# Nanobody design against a Streptomyces lipocalin-family protein

The target was a lipocalin/fatty-acid binding family protein from an unclassified Streptomyces.

Target sequence: MAEDIPHLIGKFELTSPEHYDAYLGAVGMGLAQRSLAVSAAPVDEFTATATGYRLRVRTALRTIIQEFELGVGFGWKNEAELDAKTTFTGSGDQGLVEVDLLDGGGAITVLWTPAPQGMTKVFSFGGATFTCAYKRIG

Starting nanobody, numbered sequentially along the chain: QVQLQESGGGLVQPGGSLRLSCAASGDTSSIELMGWYRQSPGKQRELVATIDSGGGTRHVYSVKGRFTISRENAKNAWYLQMNSLKPEDTGVYYCHAIDDSDEDSWGQGTQVTVSS

The predicted pose of the binder on its target:
Amino acid sequence: MAEDIPHLIGKFELTSPEHYDAYLGAVGMGLAQRSLAVSAAPVDEFTATATGYRLRVRTALRTIIQEFELGVGFGWKNEAELDAKTTFTGSGDQGLVEVDLLDGGGAITVLWTPAPQGMTKVFSFGGATFTCAYKRIG
Amino acid sequence: QVQLQESGGGLVQPGGSLRLSCAASGDTSSIELMGWYRQSPGKQRELVATIDSGGGTRHVYSVKGRFTISRENAKNAWYLQMNSLKPEDTGVYYCHAIDDSDEDSWGQGTQVTVSS
């Protein structure tokens, strides 16, 4: 179902830290913070909640937790300290689309795509794309 | 187990301010997300704001620019500064935490009434 992301429920560990580092740099995160964020394989975890989903992104720098309903926007300050309006929408068996409309202009788009033993996140910002591979660890 | 206790609610005129406090006890080192929800009369409980372990914040759009969540790790506490209050902000405000095992903890609620 387009409103359900069963193939993304679980834990995923980043296996392409250089691509994630490149993305963080492109959105303005400083070198020291980027080095911490990628230094101990970041783990992304989705769980279902009573009203939607919970995304936990754990890195050596911090743990970010977001609770959301598909199609319902919210405001937050992202990992690069940019204020964003964010919406997650389901995309059939293509997974999940995240759109971050930045207060200063522009947008980040993240395509979360399930794979047999993991997932990918494709970040798009400023005409560039950054493909990050993850392996499923639970 | 984490126990949460709210304080700081009350009656205030439109345009006024309140500061809610949440004190946590128990296994507080396990807390990864701290936040506030509210329940208005006749409505479902809704998110107001959260703050994560890295200081990242999230909010519902109706409170953007008016409410600020903050934390004080040394006291195992977090706060909701509520400015420019409107009648539609009336409700029971609950502090909330998610620990590193994905377990939710809730306070008992504190009443906020914004009335002429």

All structures and effects on binding described here were inferred by computation, and none was observed experimentally.

## Side-chain contacts of CDR3 and CDR2

The first step, I98E in the binder's CDR3, was predicted to weaken binding greatly relative to the parent, the best design so far. Ile98 had rested against target Arg54 and Glu67, whereas the mutant could not be placed reliably on the target. Although glutamate might pair with the arginine, it would also put a negative charge beside Glu67 and remove a nonpolar surface, which probably cost more. Ile98 was retained.

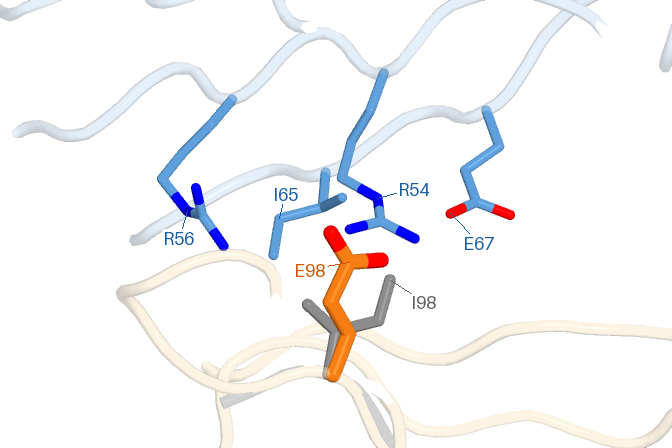
I98E laid onto the parent's pose near target Arg54, Arg56, Ile65 and Glu67, with the old side chain in gray, the new one in orange and target residues in blue. These views use one predicted model apiece and draw its polar contacts as dashes; only those that persist from model to model count as bonds in the text.

R58Y, in CDR2, was expected to reduce affinity sharply. The binder's Arg58 had lain against target Phe74 and Trp76, and with tyrosine there the model found no dependable binding arrangement. Arginine can lay its flexible chain and flat, positively charged tip along aromatic rings, something a stiff, neutral ring may have been unable to reproduce here. The parent was unchanged.

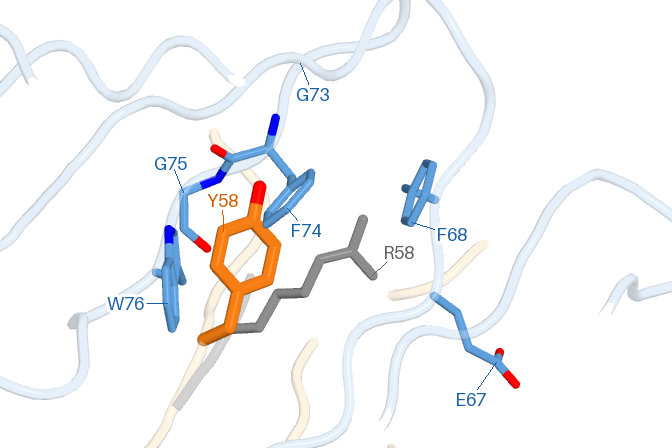
R58Y superimposed on the parent's pose, with target Glu67, Phe68, Gly73, Phe74, Gly75 and Trp76.

## The loops facing target Arg54 and Arg56

Combining D100I and D102N in CDR3 gave a much better predicted binder. Position 100 stayed peripheral: the aspartate had grazed target Arg58, and the isoleucine grazed target Arg56 and Arg58. Binder Asp102 had formed salt bridges with target Arg54 and Arg56 and a hydrogen bond to Thr47. Asn102 hydrogen-bonded to the same residues and added a backbone hydrogen bond to Arg54.

A neutral amide could thus engage this basic patch, and shedding negative charge may have eased repulsion within a very acidic loop. Neither mutation was tested alone, so the gain belonged to the pair. The double mutant became the parent.

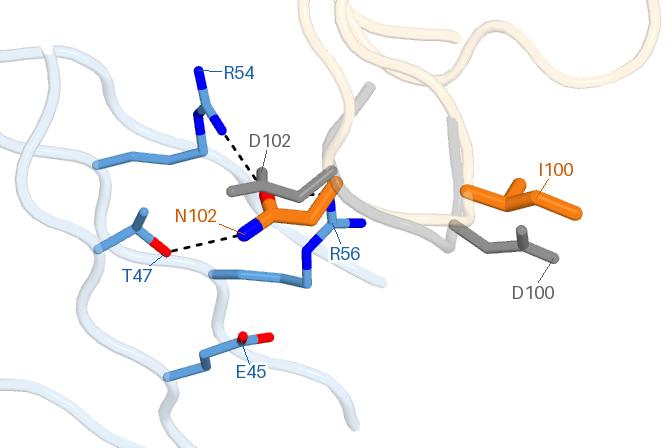
D102N and D100I, shown with target Glu45, Thr47, Arg54 and Arg56.

The next step paired E32Y in CDR1 with D104Q in CDR3, and the result was predicted to bind far more weakly. In the parent, binder Glu32 formed a salt bridge with target Arg56 and touched Ile65, while binder Asp104 formed one with target Arg54, close to the like charge of Glu67. No trustworthy complex emerged for the mutant. Losing both acidic partners of the arginines was a plausible cause, though the effects could not be separated. Both mutations were discarded.

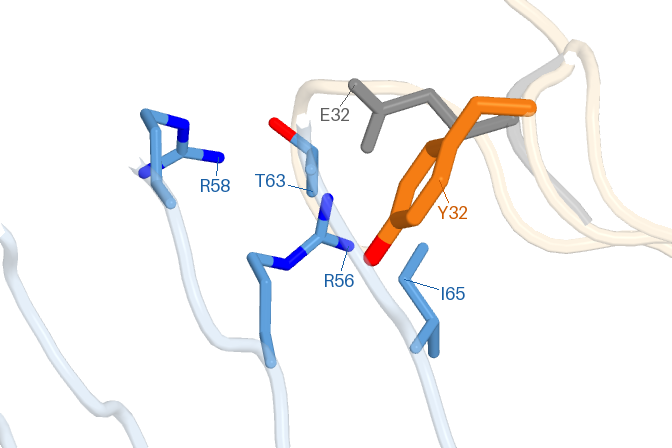
E32Y laid onto the parent's pose beside target Arg56, Arg58, Thr63 and Ile65.

With N102W in CDR3, predicted affinity fell steeply. Binder Asn102 had been hydrogen-bonded to target Thr47, Arg54 and Arg56, but the tryptophan variant had no well-defined position on the target. A bulky indole was probably unable to fit this polar site or to accept hydrogen bonds as a small amide or carboxylate does. Asn102 stayed.

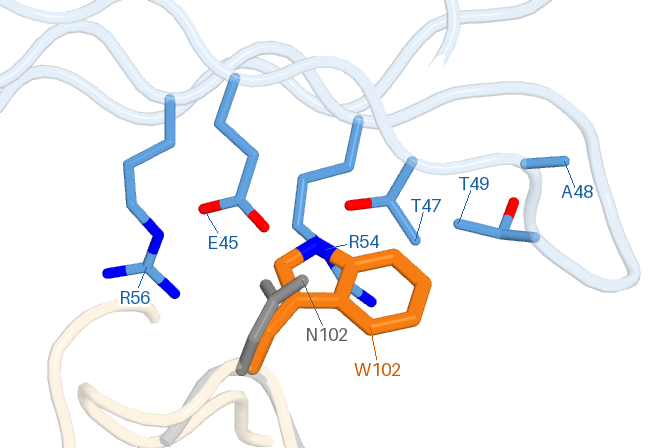
N102W overlaid on the parent's pose among target Glu45, Thr47, Ala48, Thr49, Arg54 and Arg56.

D104E, also in CDR3, yielded a poorer predicted binder. Glu104 preserved the salt bridge with target Arg54 and no longer sat close to target Glu67, and binder Leu33 gained contact with Glu67. However, binder Asn102 lost its backbone hydrogen bond to Arg54. The longer side chain may have shifted the loop unfavorably, suggesting that reach mattered as well as charge. The parent kept Asp104.

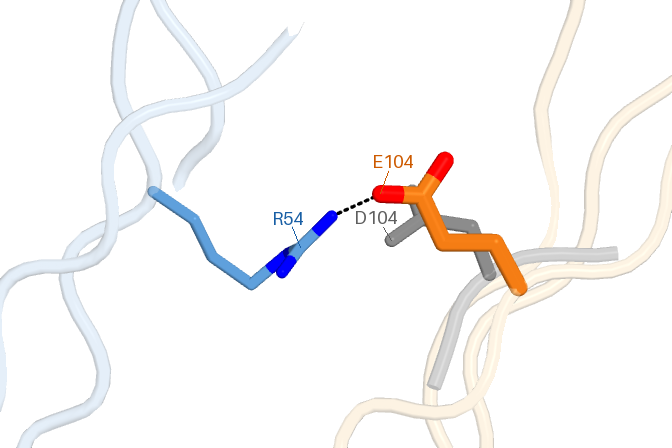
D104E next to target Arg54.

The CDR3 mutation D99T left predicted binding about the same. Like the aspartate, binder Thr99 hydrogen-bonded to target Arg56 through its backbone, an interaction that needs no particular side chain. The backbone hydrogen bond from binder Asn102 to target Arg54 disappeared here too, so its loss alone was unlikely to explain the D104E result. D99T was not carried forward.

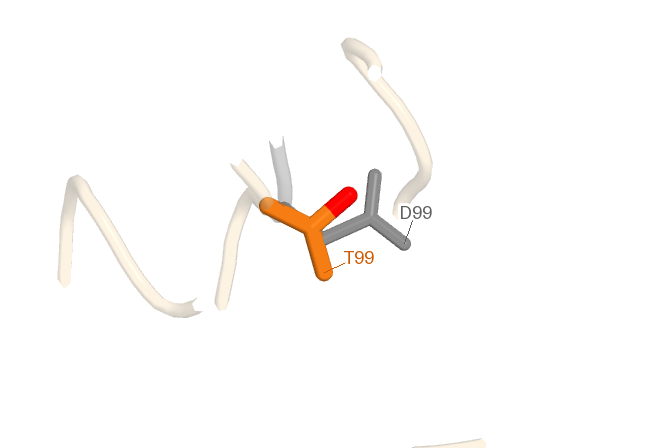
D99T, with no target residue near enough to be drawn.

## CDR2 and the base of CDR3

R58N in CDR2 was predicted to weaken binding substantially. In this parent, binder Arg58 lay against target Gln66, Phe74 and Trp76. Asparagine kept the aromatic contacts but no longer reached Gln66, and binder Tyr61, in the framework, lost its backbone-to-backbone hydrogen bond with target Gly73. A short, neutral side chain seemed insufficient to hold this edge of the interface in place, and arginine was retained.

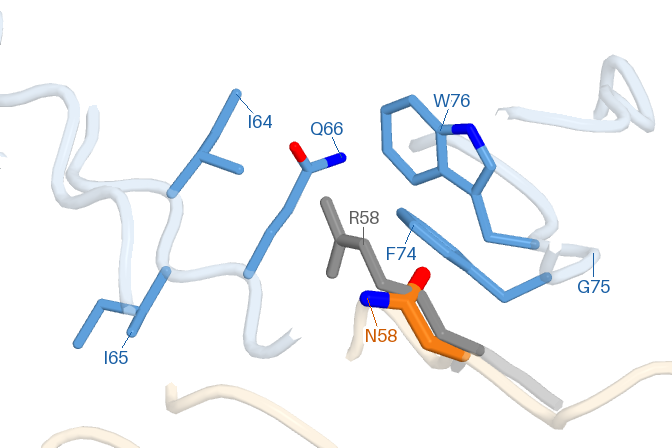
R58N with target Ile64, Ile65, Gln66, Phe74, Gly75 and Trp76.

At the same position, R58K was expected to reduce affinity, though less severely. Binder Lys58 still touched target Phe74 and Trp76, and it hydrogen-bonded to Gln66 and the backbone of Glu67. Elsewhere, binder Thr57 lost its backbone pairing with target Lys77, and binder Lys64 lost contact with target Gly75. Comparison with tyrosine and asparagine suggested that length and positive charge supplied part of what the site needed, and arginine's flat guanidinium group the rest. The parent again stood.

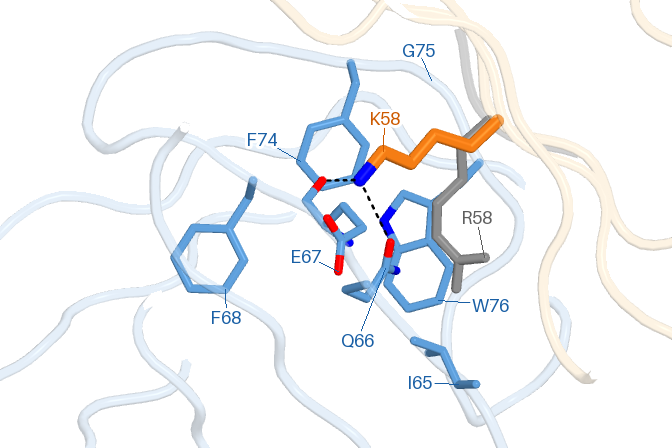
R58K with target Ile65, Gln66, Glu67, Phe68, Phe74, Gly75 and Trp76.

Introducing G55P in CDR2 together with D104N in CDR3 produced a far poorer predicted binder. Binder Gly55 had only brushed target Glu79, while Asp104 had been salt-bridged to target Arg54, and the modelled placement of the mutant was uncertain. Proline could have distorted the CDR2 turn, and asparagine removed the charge needed for the salt bridge. Either or both might have been responsible, and neither was kept.

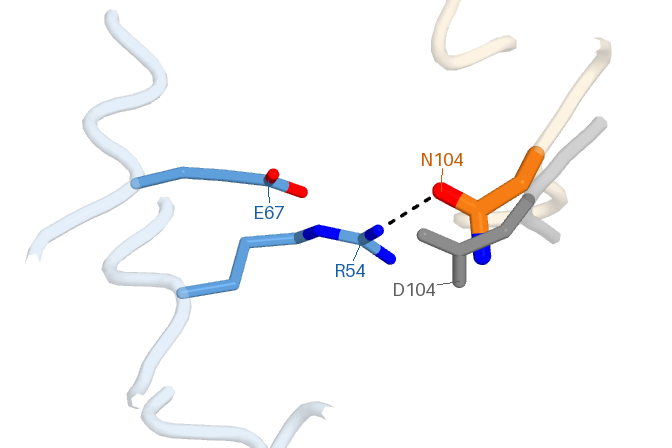
D104N, shown with target Arg54 and Glu67.

## CDR3 positions 98 to 100

I98V was predicted to strengthen binding. Binder Ile98 had contacted target Arg54 and Glu67, whereas the smaller valine kept Arg54 and released Glu67. Binder Leu33 now touched Glu67, and framework Leu47 gained a backbone hydrogen bond to target Glu69. Removing a methyl group may have let the surfaces settle closer together while preserving the nonpolar character that glutamate had lacked. This variant became the parent.

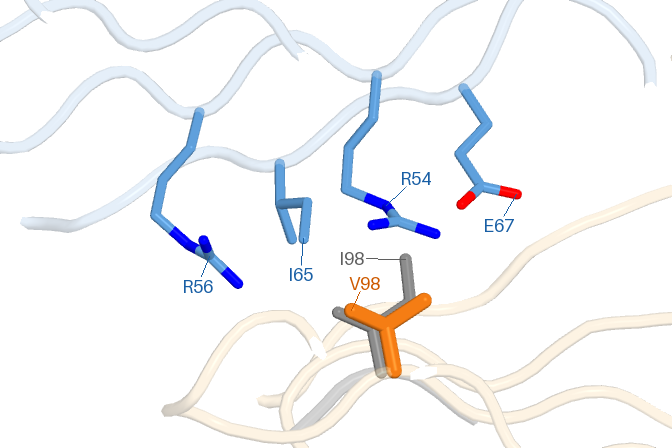
I98V among target Arg54, Arg56, Ile65 and Glu67.

Together, D99E and I100L made no appreciable difference to expected affinity. Binder Glu99 maintained the backbone hydrogen bond to target Arg56. Leu100 skimmed target Arg56 and Arg58, where the isoleucine had skimmed only Arg56. Neither side chain appeared to contribute much, and the pair was not adopted.

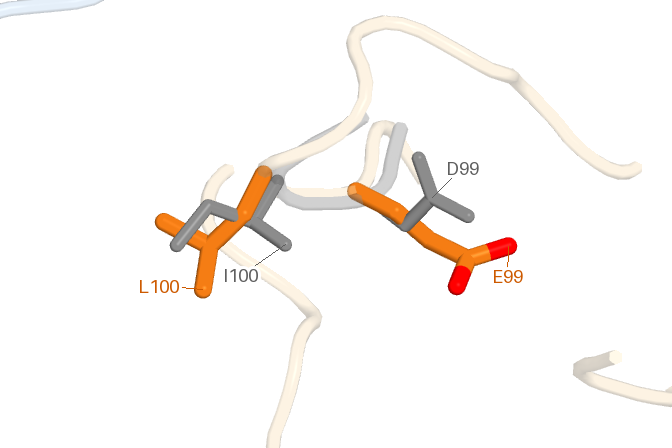
D99E and I100L, with no target residue close enough to appear.

I100V on its own was predicted to bind about as tightly as the parent. Both isoleucine and valine made only marginal contact with target Arg56, consistent with a position that tolerated different aliphatic side chains. The binder kept Ile100.

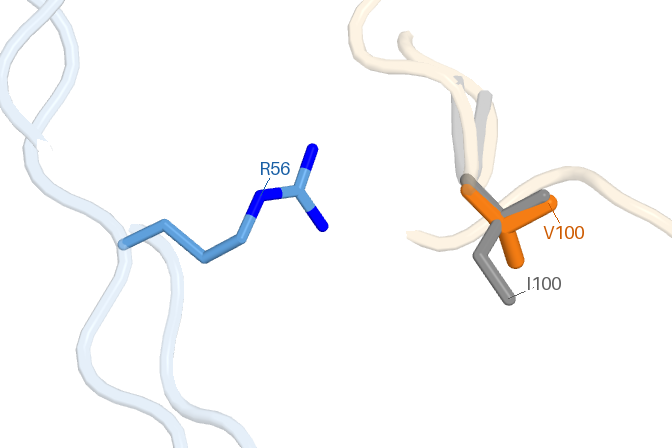
I100V beside target Arg56.

## The surface from target Ile65 to Lys77

G56Q in CDR2 was expected to enhance affinity. Binder Gly56 had scarcely reached target Lys77, but glutamine lay against target Trp76 and hydrogen-bonded to the Lys77 backbone. Binder Arg58 gave up its own contact with Trp76. Glutamine probably suited the site because its methylene groups could cover the ring while its amide met the exposed edge of the strand. The mutation was carried into the parent.

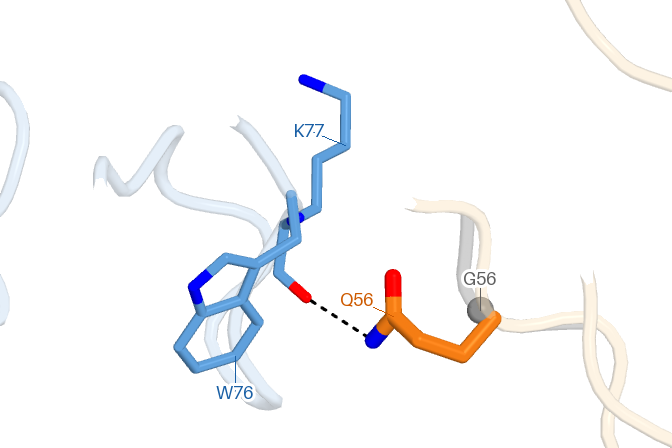
G56Q with target Trp76 and Lys77.

L33F in CDR1, combined with R58I in CDR2, was predicted to weaken binding severely. Binder Leu33 had nestled against target Ile65 and Glu67, while binder Arg58 had hydrogen-bonded to target Gln66 and leaned on Phe74. The double mutant could not be positioned with any certainty. Isoleucine lacked the reach and charge that earlier steps had implicated at position 58, but crowding by phenylalanine could also have contributed. Both mutations were dropped.

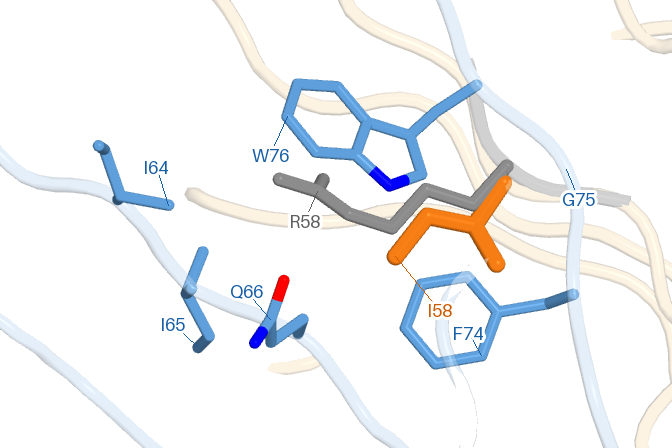
R58I laid onto the parent's pose near target Ile64, Ile65, Gln66, Phe74, Gly75 and Trp76.

## What the target wants from a binder

The best design carried G56Q, I98V, D100I and D102N. It was predicted to bind far more tightly than the starting nanobody, and its interface was modelled with confidence.

Final sequence: QVQLQESGGGLVQPGGSLRLSCAASGDTSSIELMGWYRQSPGKQRELVATIDSGGQTRHVYSVKGRFTISRENAKNAWYLQMNSLKPEDTGVYYCHAVDISNEDSWGQGTQVTVSS

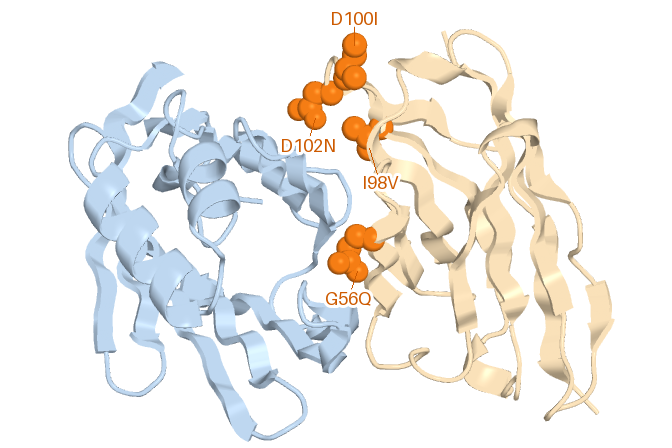
The whole final complex, with the target in pale blue, the binder in pale orange and side chains that differ from the start as orange spheres.

Opposite the target's Arg54, Arg56 and Arg58, the predictions favored a mixture of acidic and neutral polar groups. Binder Glu32 and Asp104 supplied salt bridges, and the compact Asn102 hydrogen-bonded to target Thr47, Arg54 and Arg56. Beside them, a small nonpolar residue was preferred at binder position 98, where valine met target Arg54 and Ile65, with Leu33 covering Ile65 and Glu67.

Along the target strand from Gly73 to Lys77, the modelled interface relied on backbone pairing by binder His59 and Tyr61. The predictions favored arginine at binder position 58, against target Gln66 and Phe74, and glutamine at 56, against Trp76 and the Lys77 backbone. Framework Tyr37 and Leu47 added hydrogen bonds to target Glu67 and Glu69, respectively. Binder positions 99 and 100 tolerated the modest side-chain changes tried in later steps.

The predictions argued against replacing the binder's Arg58, placing an acid at 98, introducing a bulky aromatic at 102 or lengthening Asp104. Neutralizing Glu32 or Asp104, proline at 55 and phenylalanine at 33 also warranted caution, although each was tested only alongside another mutation.